The target, a DUF1918 domain-containing protein from Kutzneria: MYAEAGDMLVVESFSIGRPGKRGLILEVRGADGAPPYVVRWLESSREATVFPGPDARVVRAAGAAPRG

The starting binder, a nanobody: QVQLQESGGGLVQPGGSLRLSCAASGFTSSNFGMGWFRQAPGKEREFVAASVIAGGTNNYADSVKGRFTISTDNAKNTVYLQMNSLNSGDTAVYYCAAAGYRGGAYIFSDEDAYWGQGTQVTVSS

Predicted starting complex, target first:
């Protein structure tokens, strides 16, 4: 899995009527875009260092990369 | 209850090597992710290395990739961190952590993970 800061982490929900979880990737802590990621969940605004599971994917957000 | 006990910290000279150990008890599954974090004075705790899938994928911070190696012994529920080519930037308290799979991820936070008490590593001439 590869990500950059500014990308969106999307965790699919298999529950009917429940949308998947989405989080903004604030930082990439692994080498070469690898996990873990520091993620801020959109709904809760909570931050955590996470290793995404097999049901997660990265959605690129062009032009959303943080400025230094 | 999961308990983590770290060992192997100490004083080492630049360019030297050190091996940290973390003995874990209370694990019931091979899907437990194990990791090492560190905290230097005046800095936030940072990721060092993790083995999320037993016997498989390992992940490293850029600053330690190629120098540090994480390994696990599932029969002993022990995780190791082999640290080679140490430099002054590696001086920190090193923490062992364990995270179960929940909510689609392994989450290393004070609330969702188990943490050891830390072991001091000091790199000096």
């Amino acid at each position: 899995m590869y990500a950059e800061a500014g990308d969106m982490l999307v965790v699919e929900s298999f529950s009917i009527g429940r949308p998947g979880k989405r989080g903004l990737i604030l930082e990439v802590r692994g080498a070469d875009g690898a996990p873990p990621y520091v993620v801020r969940w959109l709904e809760s605004s909570r931050e955590a260092t996470v290793f995404p599971g097999p049901d997660a994917r990265v959605v690129r957000a062009a032009g959303a990369a943080p400025r230094g | 209850q999961v308990q983590l006990q770290e060992s192997g910290g100490g004083l080492v000279q630049p360019g030297g090597s050190l091996r940290l150990s973390c003995a874990a008890s209370g694990f019931t599954s091979s899907n437990f992710g194990m990791g090492w974090f560190r905290q230097a004075p005046g800095k936030e705790r940072e990721f060092v290395a993790a083995s999320v899938i037993a016997g498989g994928t390992n992940n490293y911070a850029d600053s330690v990739k190629g120098r540090f190696t994480i390994s696990t012994d599932n029969a002993k529920n022990t995780v190791y961190l082999q640290m080679n080519s140490l430099n002054s930037g590696d001086t920190a308290v090193y923490y062992c952590a364990a995270a179960g799979y929940r909510g689609g991820a392994y989450i290393f936070s004070d609330e969702d993970a188990y943490w050891g008490q830390g072991t001091q590593v000091t790199v000096s001439s």

The site centres on a target strand containing Thr49, Val50 and Phe51. The binder's CDR3 loop pairs with it through backbone hydrogen bonds, while CDR2 and framework side chains gather around target Phe51. Numbering is sequential along each chain, not by antibody convention. All structures and outcomes here are computed, and none is confirmed by experiment.

## Position 101

What does Y101F in CDR3 do? It is predicted to be neutral and is not kept. The ring still meets target Gly53 but loses Pro54, and the hydroxyl appears dispensable.

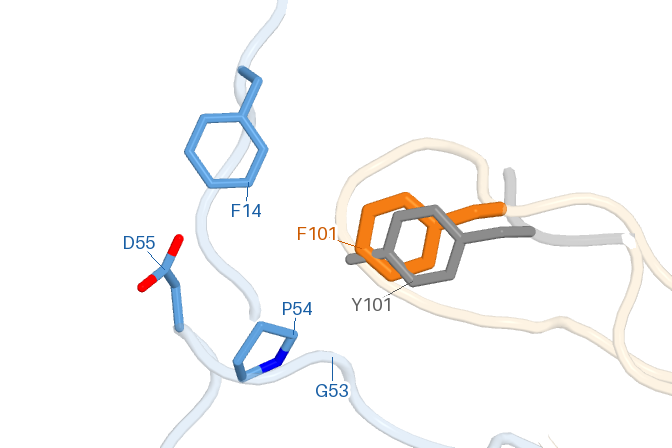
Y101F is shown near target Gly53 and Pro54, with the old side chain gray, the new one orange and target residues blue. Dashes in these pictures mark polar contacts in a single prediction; the text counts only contacts that most of the models share.

## Position 105

How does A105V in CDR3 fare? It is expected to help, and gives the new working design. Alanine only grazes the target, whereas valine rests against target Trp41, Val50 and Pro52. Its extra methyl groups probably fill a hydrophobic patch, although binder Phe37 loses target Thr49.

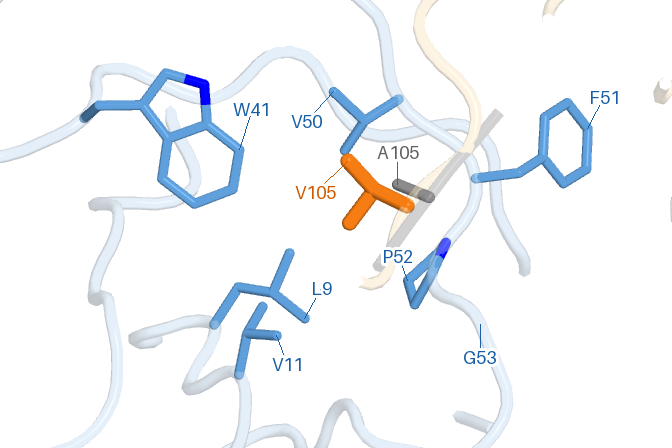
A105V is shown with target Trp41, Val50 and Pro52.

## Threonine at 101

What follows from Y101T? It is predicted to be deleterious, so tyrosine stays. Threonine loses the ring's contacts with target Gly53 and Pro54, presumably because it is too short to reach them.

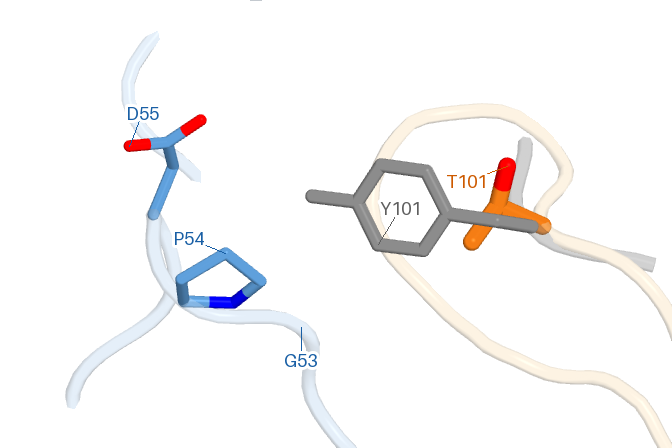
Y101T is shown beside target Gly53, Pro54 and Asp55.

## Positions 59 and 107

What about N59R in CDR2 with I107L in CDR3? This candidate is expected to hurt and is dropped. Arginine still touches target Phe51 but gives up asparagine's hydrogen bond to the Pro35 backbone. That loss may outweigh leucine's closer fit against target Val50.

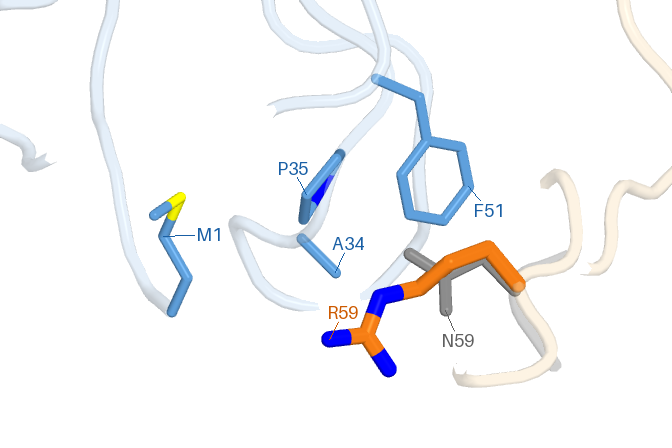
N59R is shown with target Ala34, Pro35 and Phe51.

## Positions 33 and 101

How does G33M in CDR1 combine with Y101F? The pair is predicted to be beneficial, and both join the working design. Methionine reaches target Phe51, which glycine does not, while binder Val52 loses that contact. Binder Phe101 covers target Gly53 and Pro54 as tyrosine does. Since Y101F alone is neutral in the starting design, methionine is the likelier contributor.

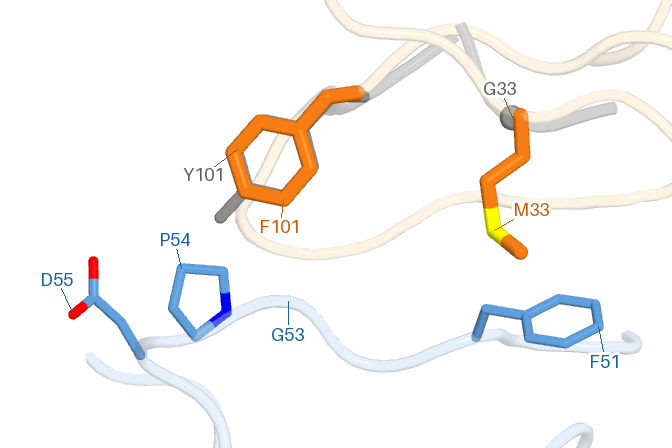
G33M and Y101F are shown with target Phe51, Gly53 and Pro54.

## Positions 59 and 106

What happens with N59I and, in CDR3, Y106I? They are predicted to be severely damaging and are discarded. Binder Asn59 and Tyr106 both touch target Phe51 and hydrogen-bond to the target's backbone. The candidate cannot be placed reliably, so there are no new contacts to explain the result.

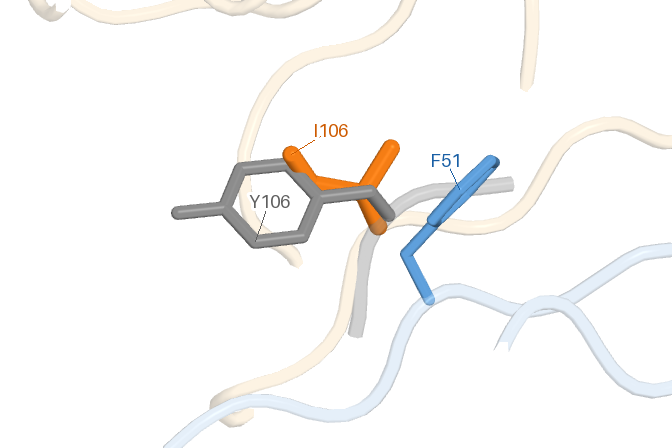
Y106I is shown beside target Phe51.

## Positions 104 and 106

How do G104Y and Y106F in CDR3 fare? They are expected to hurt greatly, and neither stays. The backbone bonds to target Gly53 and Phe51 persist, and the new tyrosine adds packing against target Val11 and Glu12, so the contacts leave the decline unexplained. Glycine may allow a loop shape that other residues strain.

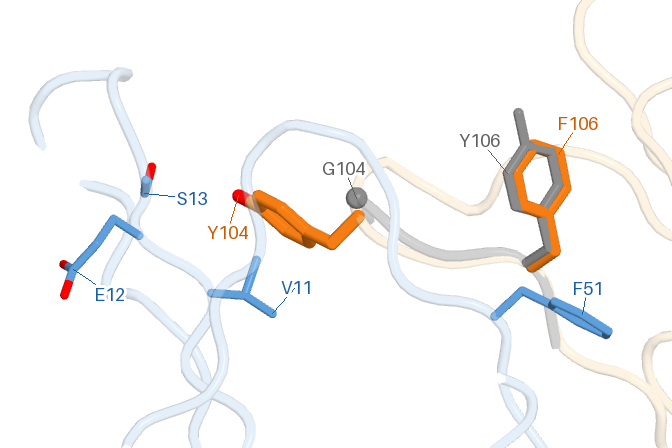
G104Y and Y106F are shown with target Val11, Glu12 and Phe51.

## Leucine at 59, phenylalanine at 106

What if N59L accompanies Y106F? This is predicted to be strongly deleterious and is set aside. Both residues still meet target Phe51, but leucine cannot make asparagine's bond to target Pro35. That loss, the missing tyrosine hydroxyl or both could be responsible.

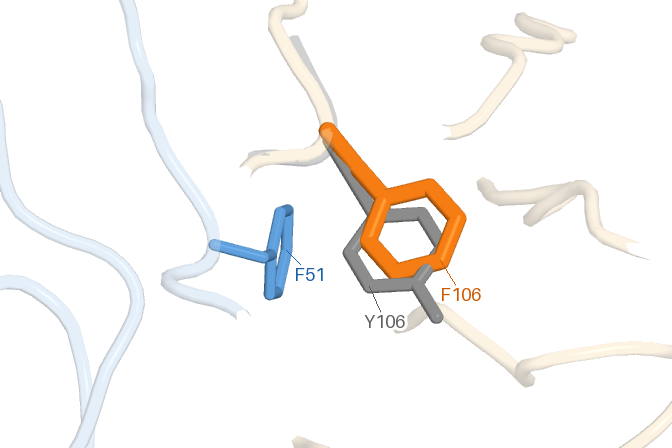
Y106F is shown against target Phe51.

## Positions 59 and 101

What do N59Y and F101M do together? They are predicted to be tolerated, without gain, so the working design stands. Tyrosine trades the hydrogen bond to target Pro35 for packing against it, which may compensate, as aromatic rings often stack on proline. Methionine retains target Gly53 but not Pro54.

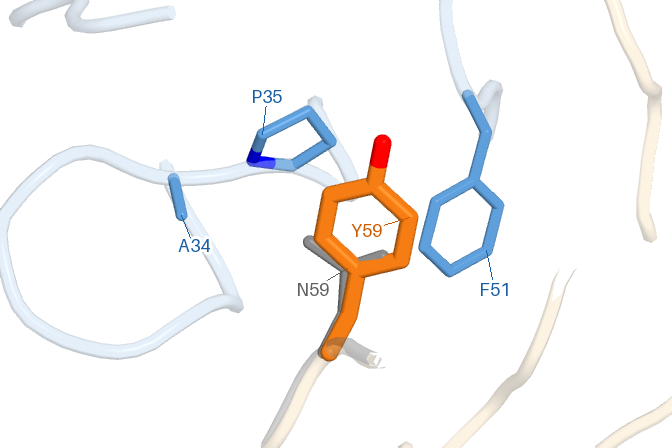
N59Y is shown with target Ala34, Pro35 and Phe51.

## Positions 103 and 104

How does CDR3 take G103A and G104L? The pair is expected to hurt, so both glycines remain. Alanine hardly reaches target Val11. Leucine gains target Val11, Glu12 and Asp55, but binder Phe101 loses target Pro54. The added bulk may distort the loop.

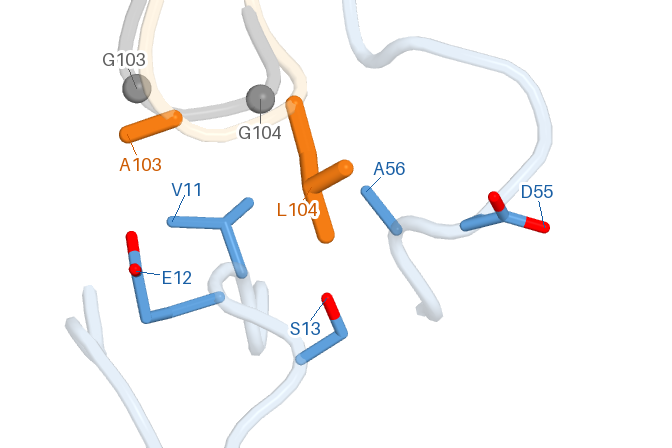
G103A and G104L are shown near target Val11, Glu12 and Asp55.

## Positions 33 and 105

What comes of M33R with V105A? The candidate is predicted to be damaging and is dropped. Arginine keeps the contact with target Phe51 but brings charge to a nonpolar surface. Alanine touches target Pro52 instead of Val50, undoing a substitution favored earlier. Either could contribute.

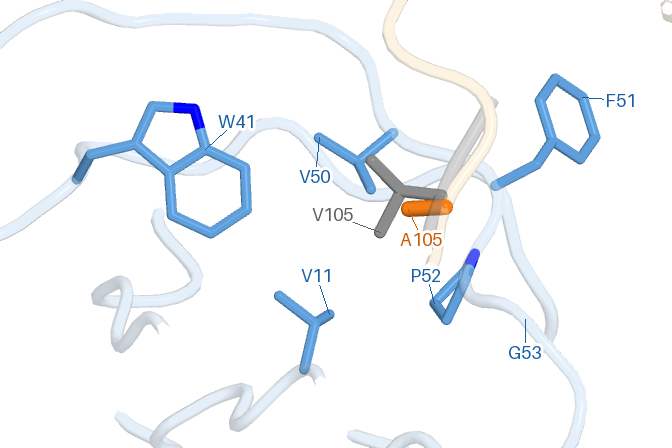
V105A is shown with target Trp41, Val50 and Pro52.

## Positions 33 and 107

And M33E with I107V? They are predicted to be deleterious and are not adopted, although binder Gly103 gains a backbone hydrogen bond to target Lys21. Valine, like isoleucine, only skims the target strand. Glutamate still meets target Phe51, where partly burying a charge may be costly.

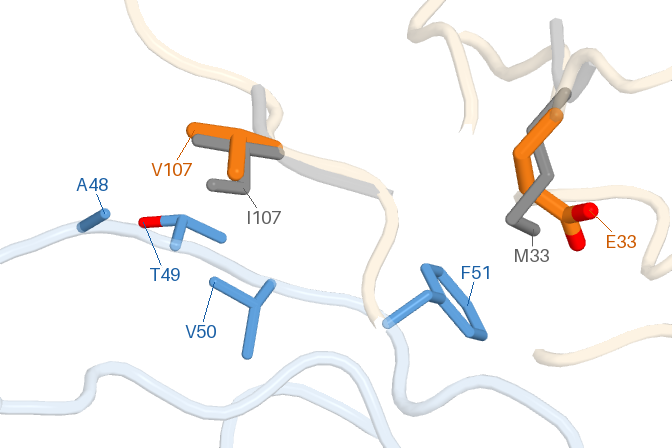
M33E and I107V are shown along target Ala48 to Phe51.

## Positions 57 and 107

What is the effect of T57Y in CDR2 with I107S? It is predicted to be advantageous, and both substitutions are carried forward. Tyrosine brushes target Pro35, Phe51 and Pro52, where threonine has no lasting contact, and serine stays as peripheral as isoleucine. Binder Gly103 bonds to target Lys21 and binder Ser109 meets target Ala48, so the gain may partly reflect CDR3 settling differently.

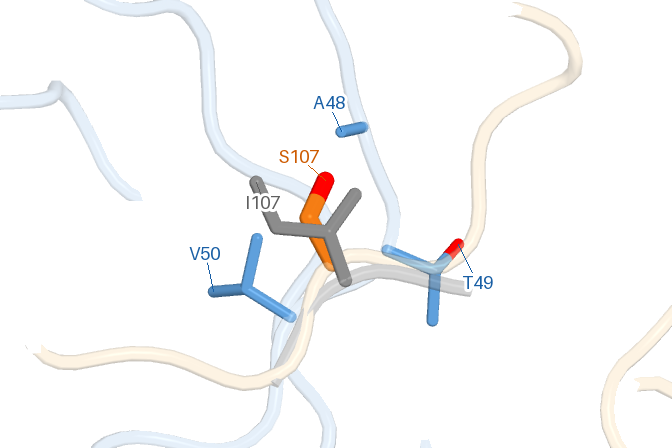
I107S is shown beside target Ala48, Thr49 and Val50.

## Positions 101 and 104

How do F101H and G104D fare? They are expected to hurt badly and are rejected. Histidine loses target Pro54 and scarcely reaches Gly53. Aspartate adds hydrogen bonds to the backbone of target Asp55 and Ala56, but Asp55's nearby negative charge probably repels it. The binder also loses contacts with target Lys21 and Trp41.

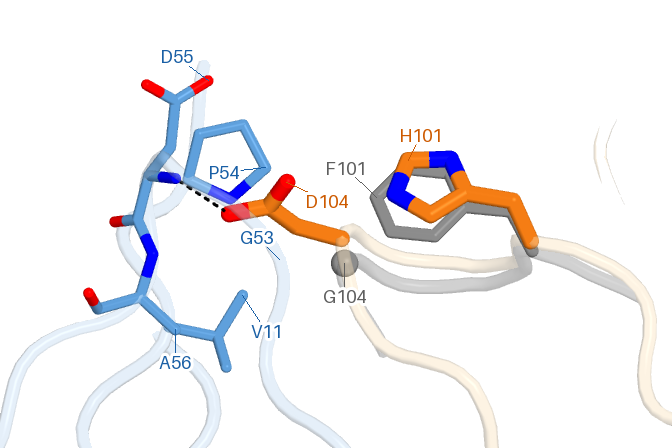
F101H and G104D are shown with target Gly53, Pro54, Asp55 and Ala56.

## Positions 52 and 109

What about V52L in CDR2 with S109T in CDR3? The pair is predicted to be beneficial and enters the working design. Neither residue at binder position 52 steadily touches the target. Threonine keeps serine's contact with target Ala48 and adds a hydrogen bond to the Thr49 backbone. This may outweigh the packing lost by binder Phe37 on target Thr49 and binder Val105 on target Pro52, though neither substitution is tested alone.

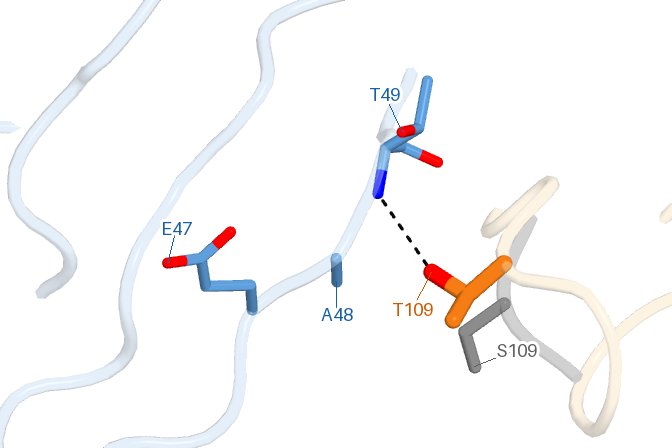
S109T is shown with target Glu47, Ala48 and Thr49.

## Positions 57 and 105

What results from Y57K with V105A? The candidate is predicted to be highly damaging and is discarded. In the working design, binder Tyr57 now lies against target Pro35, Phe51 and Pro52 and bonds to the Pro52 backbone; lysine keeps none of this. Alanine gives up valine's packing on target Trp41 and Val50, and binder Thr109 loses its bond to target Thr49. Both substitutions plausibly contribute.

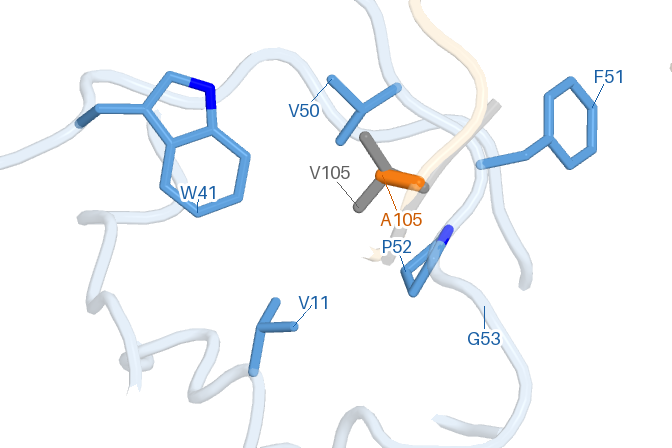
V105A is shown near target Trp41, Val50 and Phe51.

## What the predictions favor

The best design carries G33M, V52L, T57Y, Y101F, A105V, I107S and S109T, and is predicted to be far better than the start: QVQLQESGGGLVQPGGSLRLSCAASGFTSSNFMMGWFRQAPGKEREFVAASLIAGGYNNYADSVKGRFTISTDNAKNTVYLQMNSLNSGDTAVYYCAAAGFRGGVYSFTDEDAYWGQGTQVTVSS

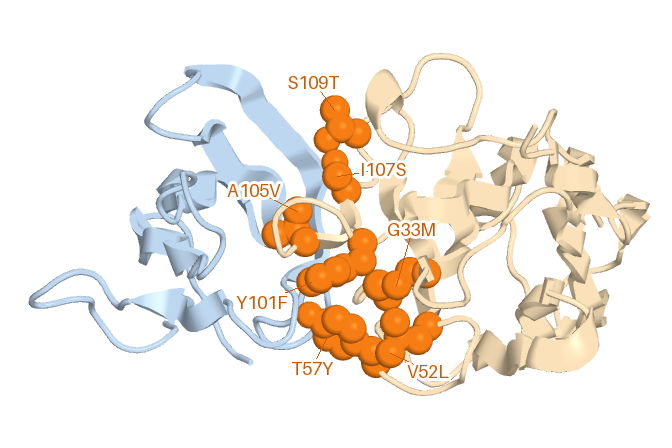
The final complex is shown with the target pale blue, the binder pale orange and the substituted side chains as orange spheres.

The predictions favor a binder that pairs with the target's strand and surrounds its Phe51. Binder Gly104, Tyr106 and Phe108 make backbone hydrogen bonds to target Gly53, Phe51 and Thr49, respectively, and binder Thr109 adds another bond to that strand. Uncharged, mostly hydrophobic or aromatic side chains enclose the Phe51 ring: binder Met33, Phe47, Ala50, Tyr57, Tyr106 and Phe108. At the edges, binder Lys65 and Glu111 form salt bridges with target Asp32 and Arg46.

They also favor valine at binder position 105, against target Trp41 and Val50; a residue at 59 that engages target Pro35, as asparagine or tyrosine does; and a large, mainly nonpolar residue at 101. A small serine suffices at 107.

The binder changes to avoid are shortening 101 or 105 and, judging only from paired substitutions, placing charge at 33 or 57, losing position 59's contact with target Pro35, or replacing Gly104 or Tyr106.